Our target was a head-tail connector protein from Brevundimonas, possibly just one domain of it. The site of interest combined a helical surface with nearby loops and the tail at the end of the chain.

Here is the target sequence: MVLVTLAQAKAHLRLIEDDEDTYVEGLIAAATEHIETVCGPEFEEASSAQHYAALLMIGQWFDNRDEAVIPPAANALLRPFMLAF

And here is the antibody Fv we started from: VH: EVQLVQSGAEVKKPGASVKVSCKASGYTFTKLAIHWVRQAPGQGLEWIGGILPKSGTTKYRQKFQGRVTMTADTSTSTVYMELSSLRSEDTAVYYCARNNKIYVGGETLFAMDVWGQGTLVTVSS VL: DVQVTQSPSSLSASVGDRVTITCRSSQSLSSYFVFNSLSWYLHKPGKAPQLLIYENSYRFSGVPDRFSGSGSGTDFTLTISSLQPEDFATYYCMQLSYSQTTFGQGTKVEIK

Backbone model:
């Protein structure tokens, strides 16, 4: 099980063709790594909230390729799971 | 009523270890992190580290890495902080504090709202 | 590691004065990339620290209206709008992140 599949990310981005598969796979990896880092032991591949946060991040980055911005809504979904030492 | 109750004062010699306990009540122990903070005489507050009781995950300030160990016993709702190789500079009041999750407008906010009463540890020859 | 610096280290003021204390983070981290939470504590000798403000600007339950917090990014301010005799204490800001917690060095507020 993975947090976001390529098919799920493409559906979210409304992509039909395979031209950008490698780029989208990079976005999935980056979003997953970020969520793993900020959630730590609370990271869960089956979590709906973490899944949707990842999709929001992927969408933002896909549409804004020069910006490394995490959407406020993604942060809101993640805060219950975040490490807060 | 939420409470954190700490063990009593300790007097130790240089080179020894001390283990301070912090017993939680009035909330679900496994849901919230516990931090340890100290204040040496004439000094400010200093974060030592913290523990997530459910997973046992810890983070320590680098200065204490290798000398501090934090553990949690979920059956007694108690966190322990052990500091080894004590020096006179470790003389301080040690506090535990919980990091609460407060939900406001769909947001999860964090607040260290409840503190233990403090435990004086004195290290002297 | 993130360092947090308070200013001033101490101040003297009269009852009724407006007091401001500032807290500055050594790193300018955007909320877009890193979880960041700043809080303010009051600490009196012989007592545990008391929470005043959490998450930059939220007043904790039971804290008087004269206390307010503001700021974002690297610069944060605690304001006491009208200093009272019971406000004589040392004040600390604290920055909480997903990886570490850092206290400022403290600001001692003394009544003239």
């Amino acid at each position: 099980m993975v947090l976001v599949t390529l098919a799920q990310a493409k559906a979210h981005l409304r992509l039909i063709e395979d031209d950008e598969d490698t780029y989208v796979e990079g976005l999935i990896a980056a979003a997953t790594e970020h969520i793993e880092t900020v959630c730590g032991p609370e990271f869960e591949e089956a979590s709906s909230a973490q899944h949707y946060a990842a999709l929001l991040m992927i969408g933002q980055w896909f549409d804004n390729r020069d910006e490394a911005v995490i959407p406020p809504a993604a942060n809101a979904l993640l805060r219950p799971f975040m490490l807060a030492f | 009523e939420v409470q954190l109750v700490q063990s009593g004062a300790e007097v130790k010699k240089p080179g020894a270890s001390v283990k301070v306990s912090c017993k939680a009540s009035g909330y679900t122990f496994t849901k919230l992190a516990i931090h340890w903070v100290r204040q040496a005489p004439g000094q400010g507050l200093e974060w030592i580290g913290g523990i997530l009781p459910k997973s046992g995950t810890t983070k320590y300030r680098q200065k204490f890495q290798g000398r501090v160990t934090m553990t949690a016993d979920t059956s007694t709702s108690t966190v322990y902080m052990e500091l080894s190789s004590l020096r006179s500079e470790d003389t301080a009041v040690y506090y535990c504090a919980r990091n609460n999750k407060i939900y406001v407008g769909g947001e999860t906010l964090f607040a260290m709202d409840v503190w233990g009463q403090g435990t004086l540890v004195t290290v002297s020859s | 590691d993130v360092q947090v610096t308070q200013s001033p280290s101490s101040l003297s003021a009269s009852v009724g004065d407006r007091v401001t204390i500032t807290c500055r983070s050594s790193q300018s981290l955007s909320s877009y990339f890193v979880f960041n939470s700043l809080s303010w504590y009051l600490h009196k000798p012989g007592k545990a620290p008391q929470l005043l403000i959490y998450e930059n600007s939220y007043r904790f339950s039971g804290v008087p209206d004269r206390f307010s917090g503001s700021g974002s990014g690297t610069d944060f301010t605690l304001t006491i709008s009208s200093l009272q005799p019971e406000d004589f204490a040392t004040y600390y800001c604290m920055q909480l992140s997903y990886s570490q917690t850092t206290f400022g060095q403290g600001t001692k507020v003394e009544i003239k």

I'll mark the binder's heavy-chain residues HC and its light-chain residues LC, numbered sequentially along each chain, while residues with no prefix are the target's. Every structure and outcome here was computed, with no binding measurement behind it. A script chose the swaps and made them in the parent sequence, meaning the best design so far.

In the starting model, HC H35, HC L52, HC K59 and LC L96 surrounded the target's terminal F85. CDR-H3 lay against R79 and P80, and LC E55 formed a salt bridge with R79.

The first design paired HC K59E in CDR-H2 with LC T101D in CDR-L3, and the predicted effect on binding was negative. The lysine had rested against F85 and the threonine had hydrogen-bonded to its backbone, but now the binder could not be placed reliably. Acidic side chains may have been unwelcome near the chain's terminal carboxylate, though neither swap was tested alone.

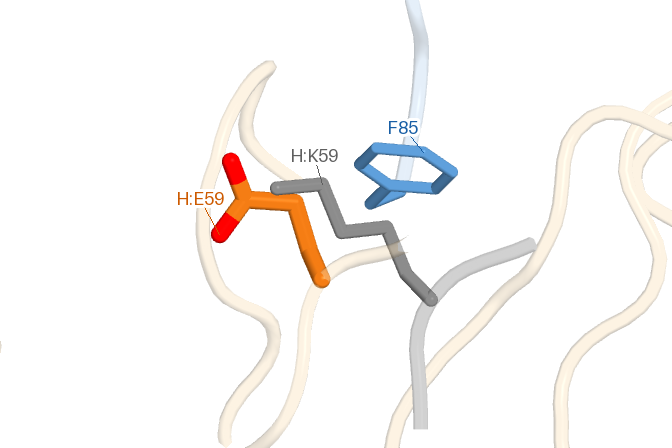
HC K59E is shown beside F85, with the old side chain in gray, the new one in orange and the target in blue. The close-ups each come from a single predicted structure, whose polar contacts are dashed; the text follows the consensus of the predictions, so the two can differ.

Next came LC F33M in CDR-L1, which the prediction summed up as a neutral change. The phenylalanine had only grazed H34 and I70, and methionine just brushed H34, so there was apparently little packing to lose.

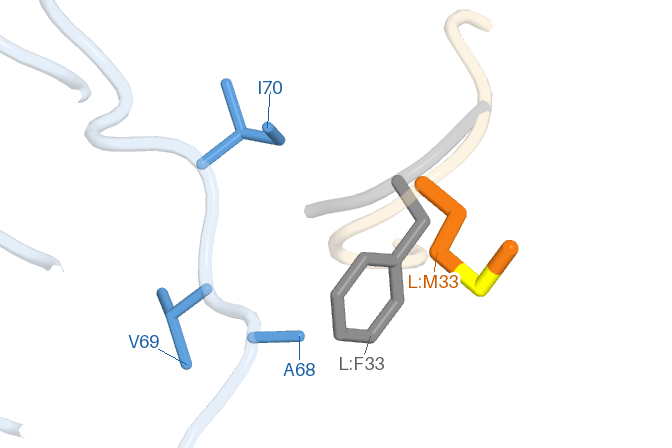
LC F33M is shown with target residues A68, V69 and I70.

After HC L109I and LC Y98F together, modelled binding moved downward relative to the parent sequence. The CDR-H3 leucine had been in glancing contact with R79, and the CDR-L3 tyrosine had leaned on T37. Shifting a branch and removing a hydroxyl sound mild, yet no trustworthy complex emerged to show which mattered.

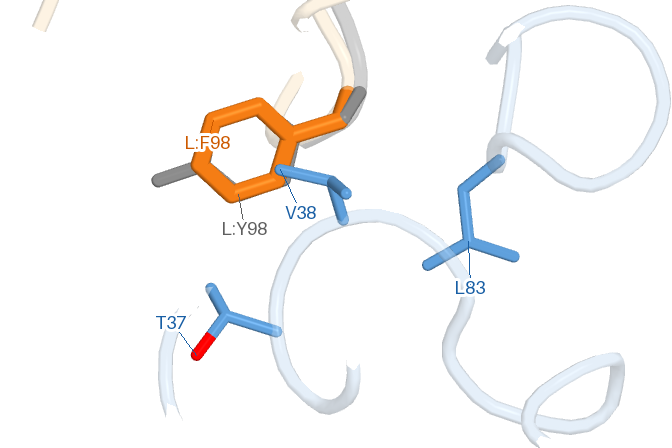
LC Y98F is overlaid on the parent's pose, near T37, V38 and L83.

LC F33A was evaluated for its effect on binding, and the computed call was neutral. Cutting the ring back to a methyl group gave up the faint contacts with H34 and I70, again suggesting that this phenylalanine contributed little.

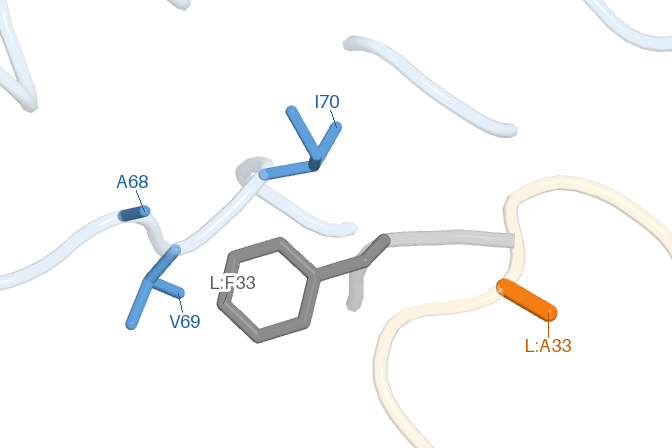
LC F33A appears alongside A68, V69 and I70.

The predicted effect of HC K59L with LC Y32I, judged against the parent sequence, was a reduction in binding. The lysine had lain against F85 and the CDR-L1 tyrosine against V69. Both replacements were branched and hydrophobic, but the binder's placement became uncertain, and I can't divide the blame between them.

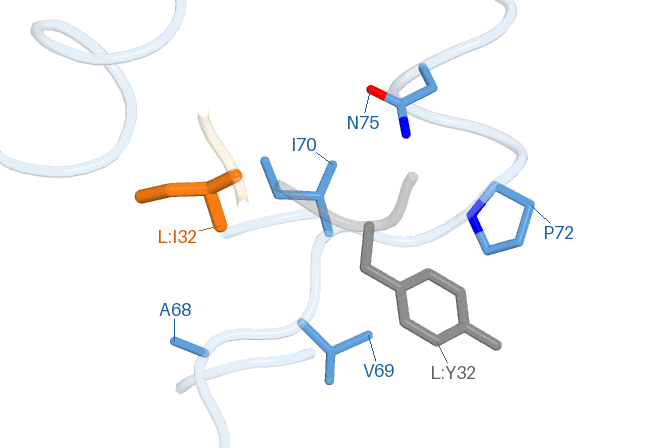
LC Y32I is laid onto the parent's pose, with A68, V69, I70, P72 and N75.

With HC K101R and LC F35R in place, the binder was predicted to underperform the parent sequence. The CDR-H3 lysine had hydrogen-bonded to the P80 backbone, and the CDR-L1 phenylalanine had pressed against R79. The variant found no dependable pose. Trading a ring for a positive charge beside R79 was a plausible cause, although the change at HC 101 could also have contributed.

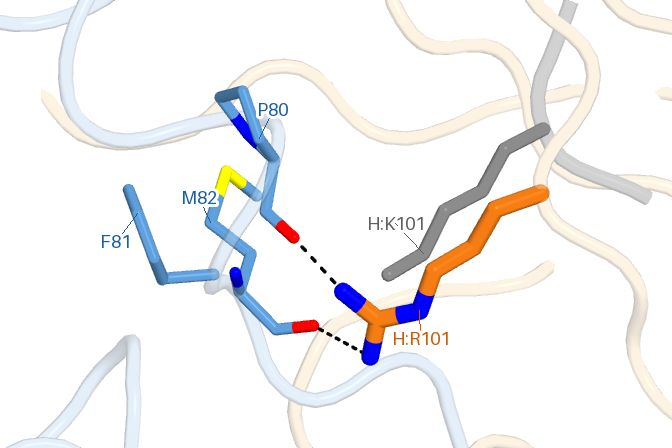
HC K101R is shown near P80, F81 and M82.

The modelled effect of LC Y98N on binding was neutral. Tyrosine's packing against T37 gave way to a hydrogen bond from asparagine to the L83 backbone, perhaps a roughly even trade.

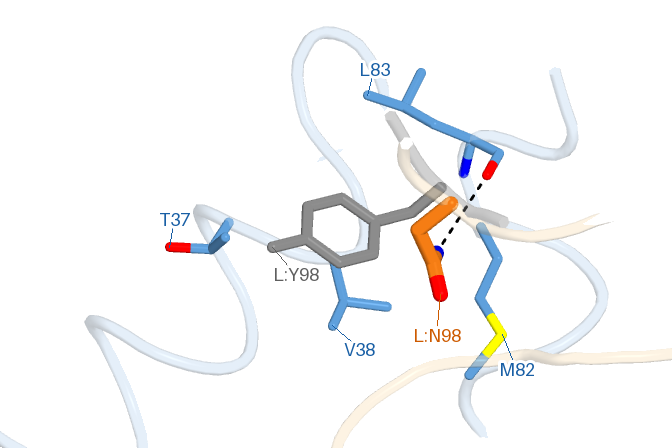
LC Y98N is shown among T37, V38, M82 and L83.

For LC F33Y, the computed verdict was a neutral change. Phenylalanine had skimmed H34 and I70, whereas tyrosine made no lasting contact, so its added hydroxyl seemed to find no partner on the target.

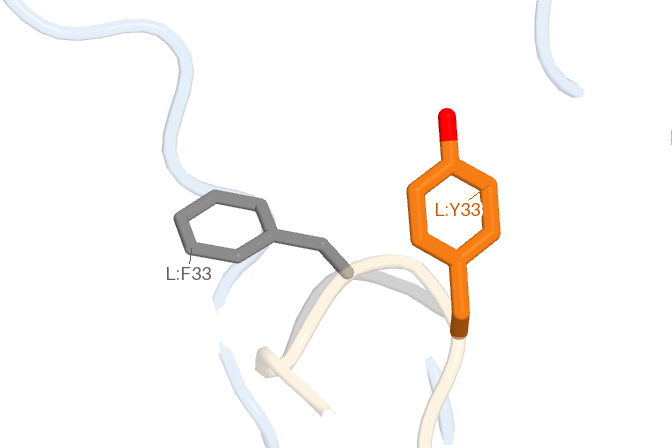
LC F33Y is shown with the old binder laid onto the new pose, and no target residue near enough to draw.

Per the model, binding after HC L109Y moved downward. Leucine had scarcely reached R79, yet with tyrosine there the complex could not be modelled with confidence. That slight contact doesn't explain the loss.

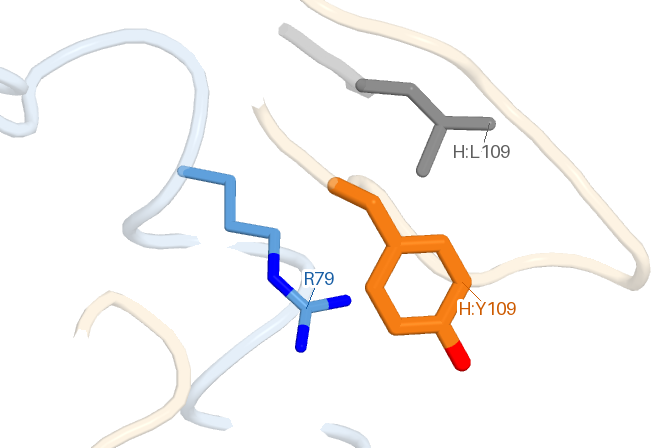
HC L109Y appears next to R79.

HC L109R and LC F33W were evaluated together, and the predicted call on binding was favorable. Where phenylalanine had grazed H34 and I70, the tryptophan used its backbone to hydrogen-bond to H34. The arginine replaced leucine's light touch on R79 with a nearby like charge, ordinarily a liability. Elsewhere, HC E107 settled against A76 and R79, and LC T101 gained a backbone-to-backbone hydrogen bond with F85. The interface may have reseated as a whole, and neither swap could claim the credit alone. This design became the parent sequence.

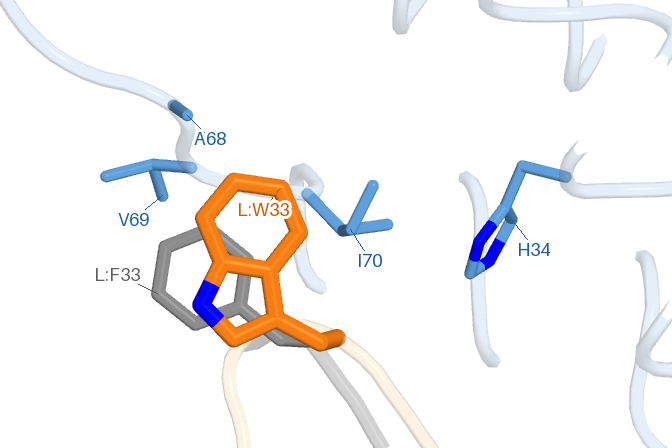
LC F33W is shown with H34, A68, V69 and I70.

Judged against that new parent, the computed effect of HC E107M with LC Y32S was an improvement in binding. In CDR-H3, methionine kept glutamate's packing against A76 and R79 while giving up its salt bridge to R79. In CDR-L1, tyrosine had rested on V69; serine instead sat against I70, hydrogen-bonded to that residue's backbone, and bonded to N75 through its own backbone. Next door, LC W33 gained packing against W61 and a hydrogen bond to the A68 backbone. A smaller residue may have let the loop fit more closely, though the methionine's share is unknown. Both swaps were carried forward.

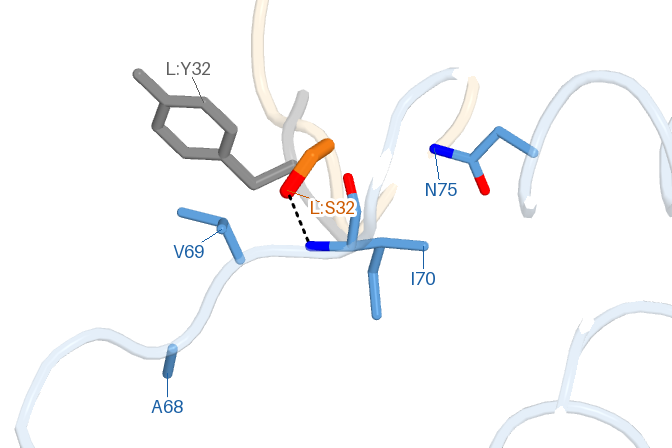
LC Y32S is shown beside A68, V69, I70 and N75.

With HC T108D in CDR-H3, the binder was expected to fall far short of the parent sequence. The backbone hydrogen bond to R79 survived, but threonine's packing against R79 and P80 vanished, and LC S32 lost its hold on I70. An aspartate near an arginine looks attractive, but this spot seemed to need threonine's shape and methyl group more than a charge.

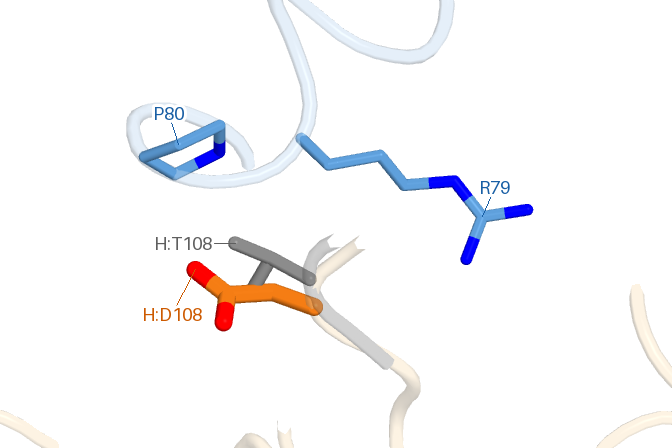
HC T108D appears with R79 and P80.

The predicted effect of HC F110Q, in the same loop, was negative for binding. The ring had covered A84, whereas glutamine hydrogen-bonded to the M82 backbone. Meanwhile, hydrogen bonds to the target's backbone disappeared between HC N99 and A84, LC S32 and I70, and LC W33 and A68. I would infer that the hydrophobic ring helped seat the wider interface.

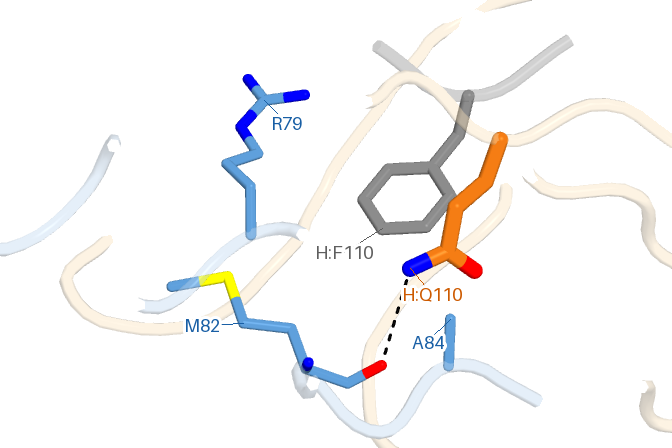
HC F110Q is shown near R79, M82 and A84.

For HC L52Y with HC V104K, the prediction amounted to a neutral change. In CDR-H2, leucine had touched P41 and F85. Tyrosine kept F85, exchanged P41 for L83 and hydrogen-bonded to the A84 backbone, but LC Y98 lost the contact it had by then with L83, possibly cancelling the gain. At HC 104 in CDR-H3, neither residue steadily engaged the target. The parent sequence stayed as it was.

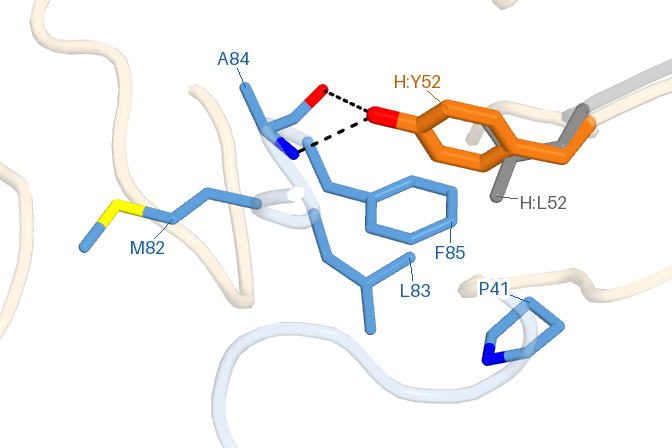
HC L52Y is shown with P41, M82, L83, A84 and F85.

After HC L52N and HC T57N, both in CDR-H2, modelled binding moved sharply downward. HC N52 lay against L83, giving up leucine's contacts with P41 and F85, while HC 57 brushed those same residues before and after. HC A33 picked up contact with F85, but the framework's HC W47 lost it, and LC Y98 lost L83. A more polar lining probably suited the F85 ring poorly, though the swaps were not separated.

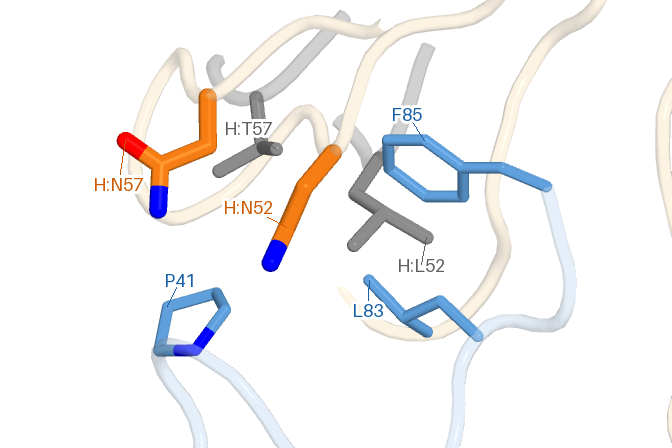
HC L52N and HC T57N appear with P41, L83 and F85.

LC Y98V was evaluated next, and the computed call on binding was neutral. Valine rested against L83 as tyrosine had, so the ring seemed dispensable, and the swap was not kept. Since asparagine had been tolerated too, a missing hydroxyl looked an unlikely explanation for the earlier loss with HC L109I and LC Y98F.

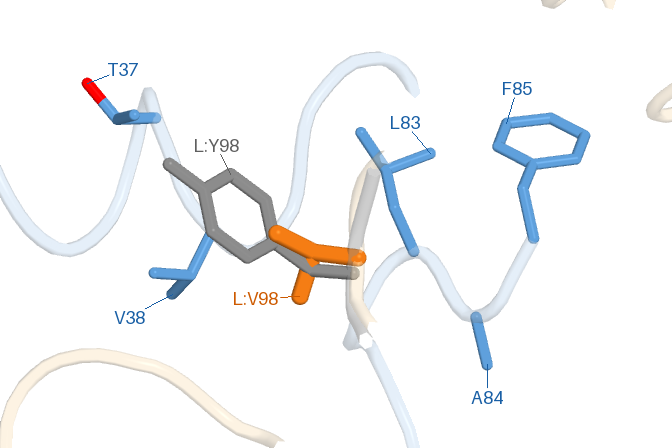
LC Y98V is shown among T37, V38, L83, A84 and F85.

With LC V34F in CDR-L1, the binder was predicted to outbind the parent sequence. Valine had made no consistent contact, whereas phenylalanine reached H34 and V38 on a target helix, presumably covering surface that the shorter side chain left bare. LC W33 regained the hydrogen bond from its backbone to H34 and gave up its bond to the A68 backbone. This swap was kept.

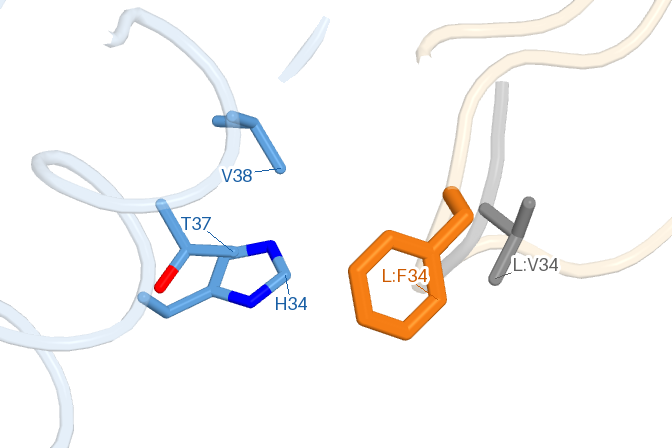
LC V34F is shown beside H34, T37 and V38.

That design was the best overall, carrying HC E107M, HC L109R, LC Y32S, LC F33W and LC V34F. Its predicted binding was far better than the starting antibody's, and its interface was modelled with confidence.

Here is its sequence: VH: EVQLVQSGAEVKKPGASVKVSCKASGYTFTKLAIHWVRQAPGQGLEWIGGILPKSGTTKYRQKFQGRVTMTADTSTSTVYMELSSLRSEDTAVYYCARNNKIYVGGMTRFAMDVWGQGTLVTVSS VL: DVQVTQSPSSLSASVGDRVTITCRSSQSLSSSWFFNSLSWYLHKPGKAPQLLIYENSYRFSGVPDRFSGSGSGTDFTLTISSLQPEDFATYYCMQLSYSQTTFGQGTKVEIK

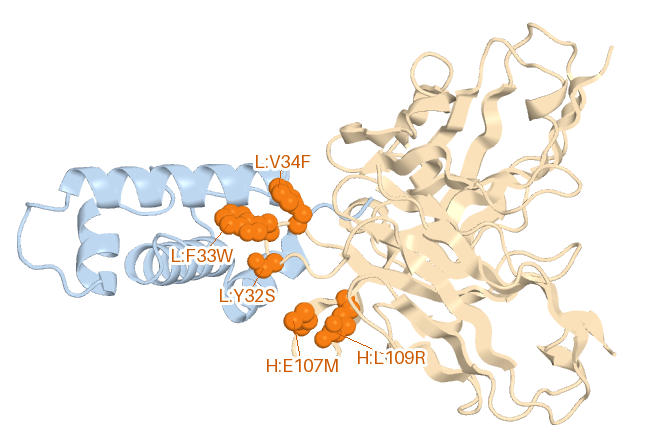
The whole final complex shows the target in pale blue and the binder in pale orange, with side chains that differ from the start as orange spheres.

So what did this target want? The predictions favored a largely hydrophobic cradle for F85, built from HC H35, HC W47, HC L52, HC K59 and LC L96, with the ring of HC F110 over A84. The tail's backbone was held by hydrogen bonds, notably from HC H35, HC N99 and LC T101. Around R79 and P80, they favored packing from HC T108 and LC F35, a salt bridge from LC E55 and a hydrogen bond from HC K101. HC M107 and HC R109 fitted there too, though each arrived with a partner swap.

In CDR-L1, the favored arrangement was a small polar residue at LC 32, tryptophan at LC 33 reaching W61, and an aromatic ring at LC 34 against H34 and V38, with only that last gain shown by a lone swap. LC 98 was comparatively forgiving. The predictions argued against aspartate at HC 108, tyrosine at HC 109 and glutamine at HC 110. Less directly, through paired swaps, they warned against acids or small polar residues around F85, and against replacing the ring at LC 35 with a positive charge.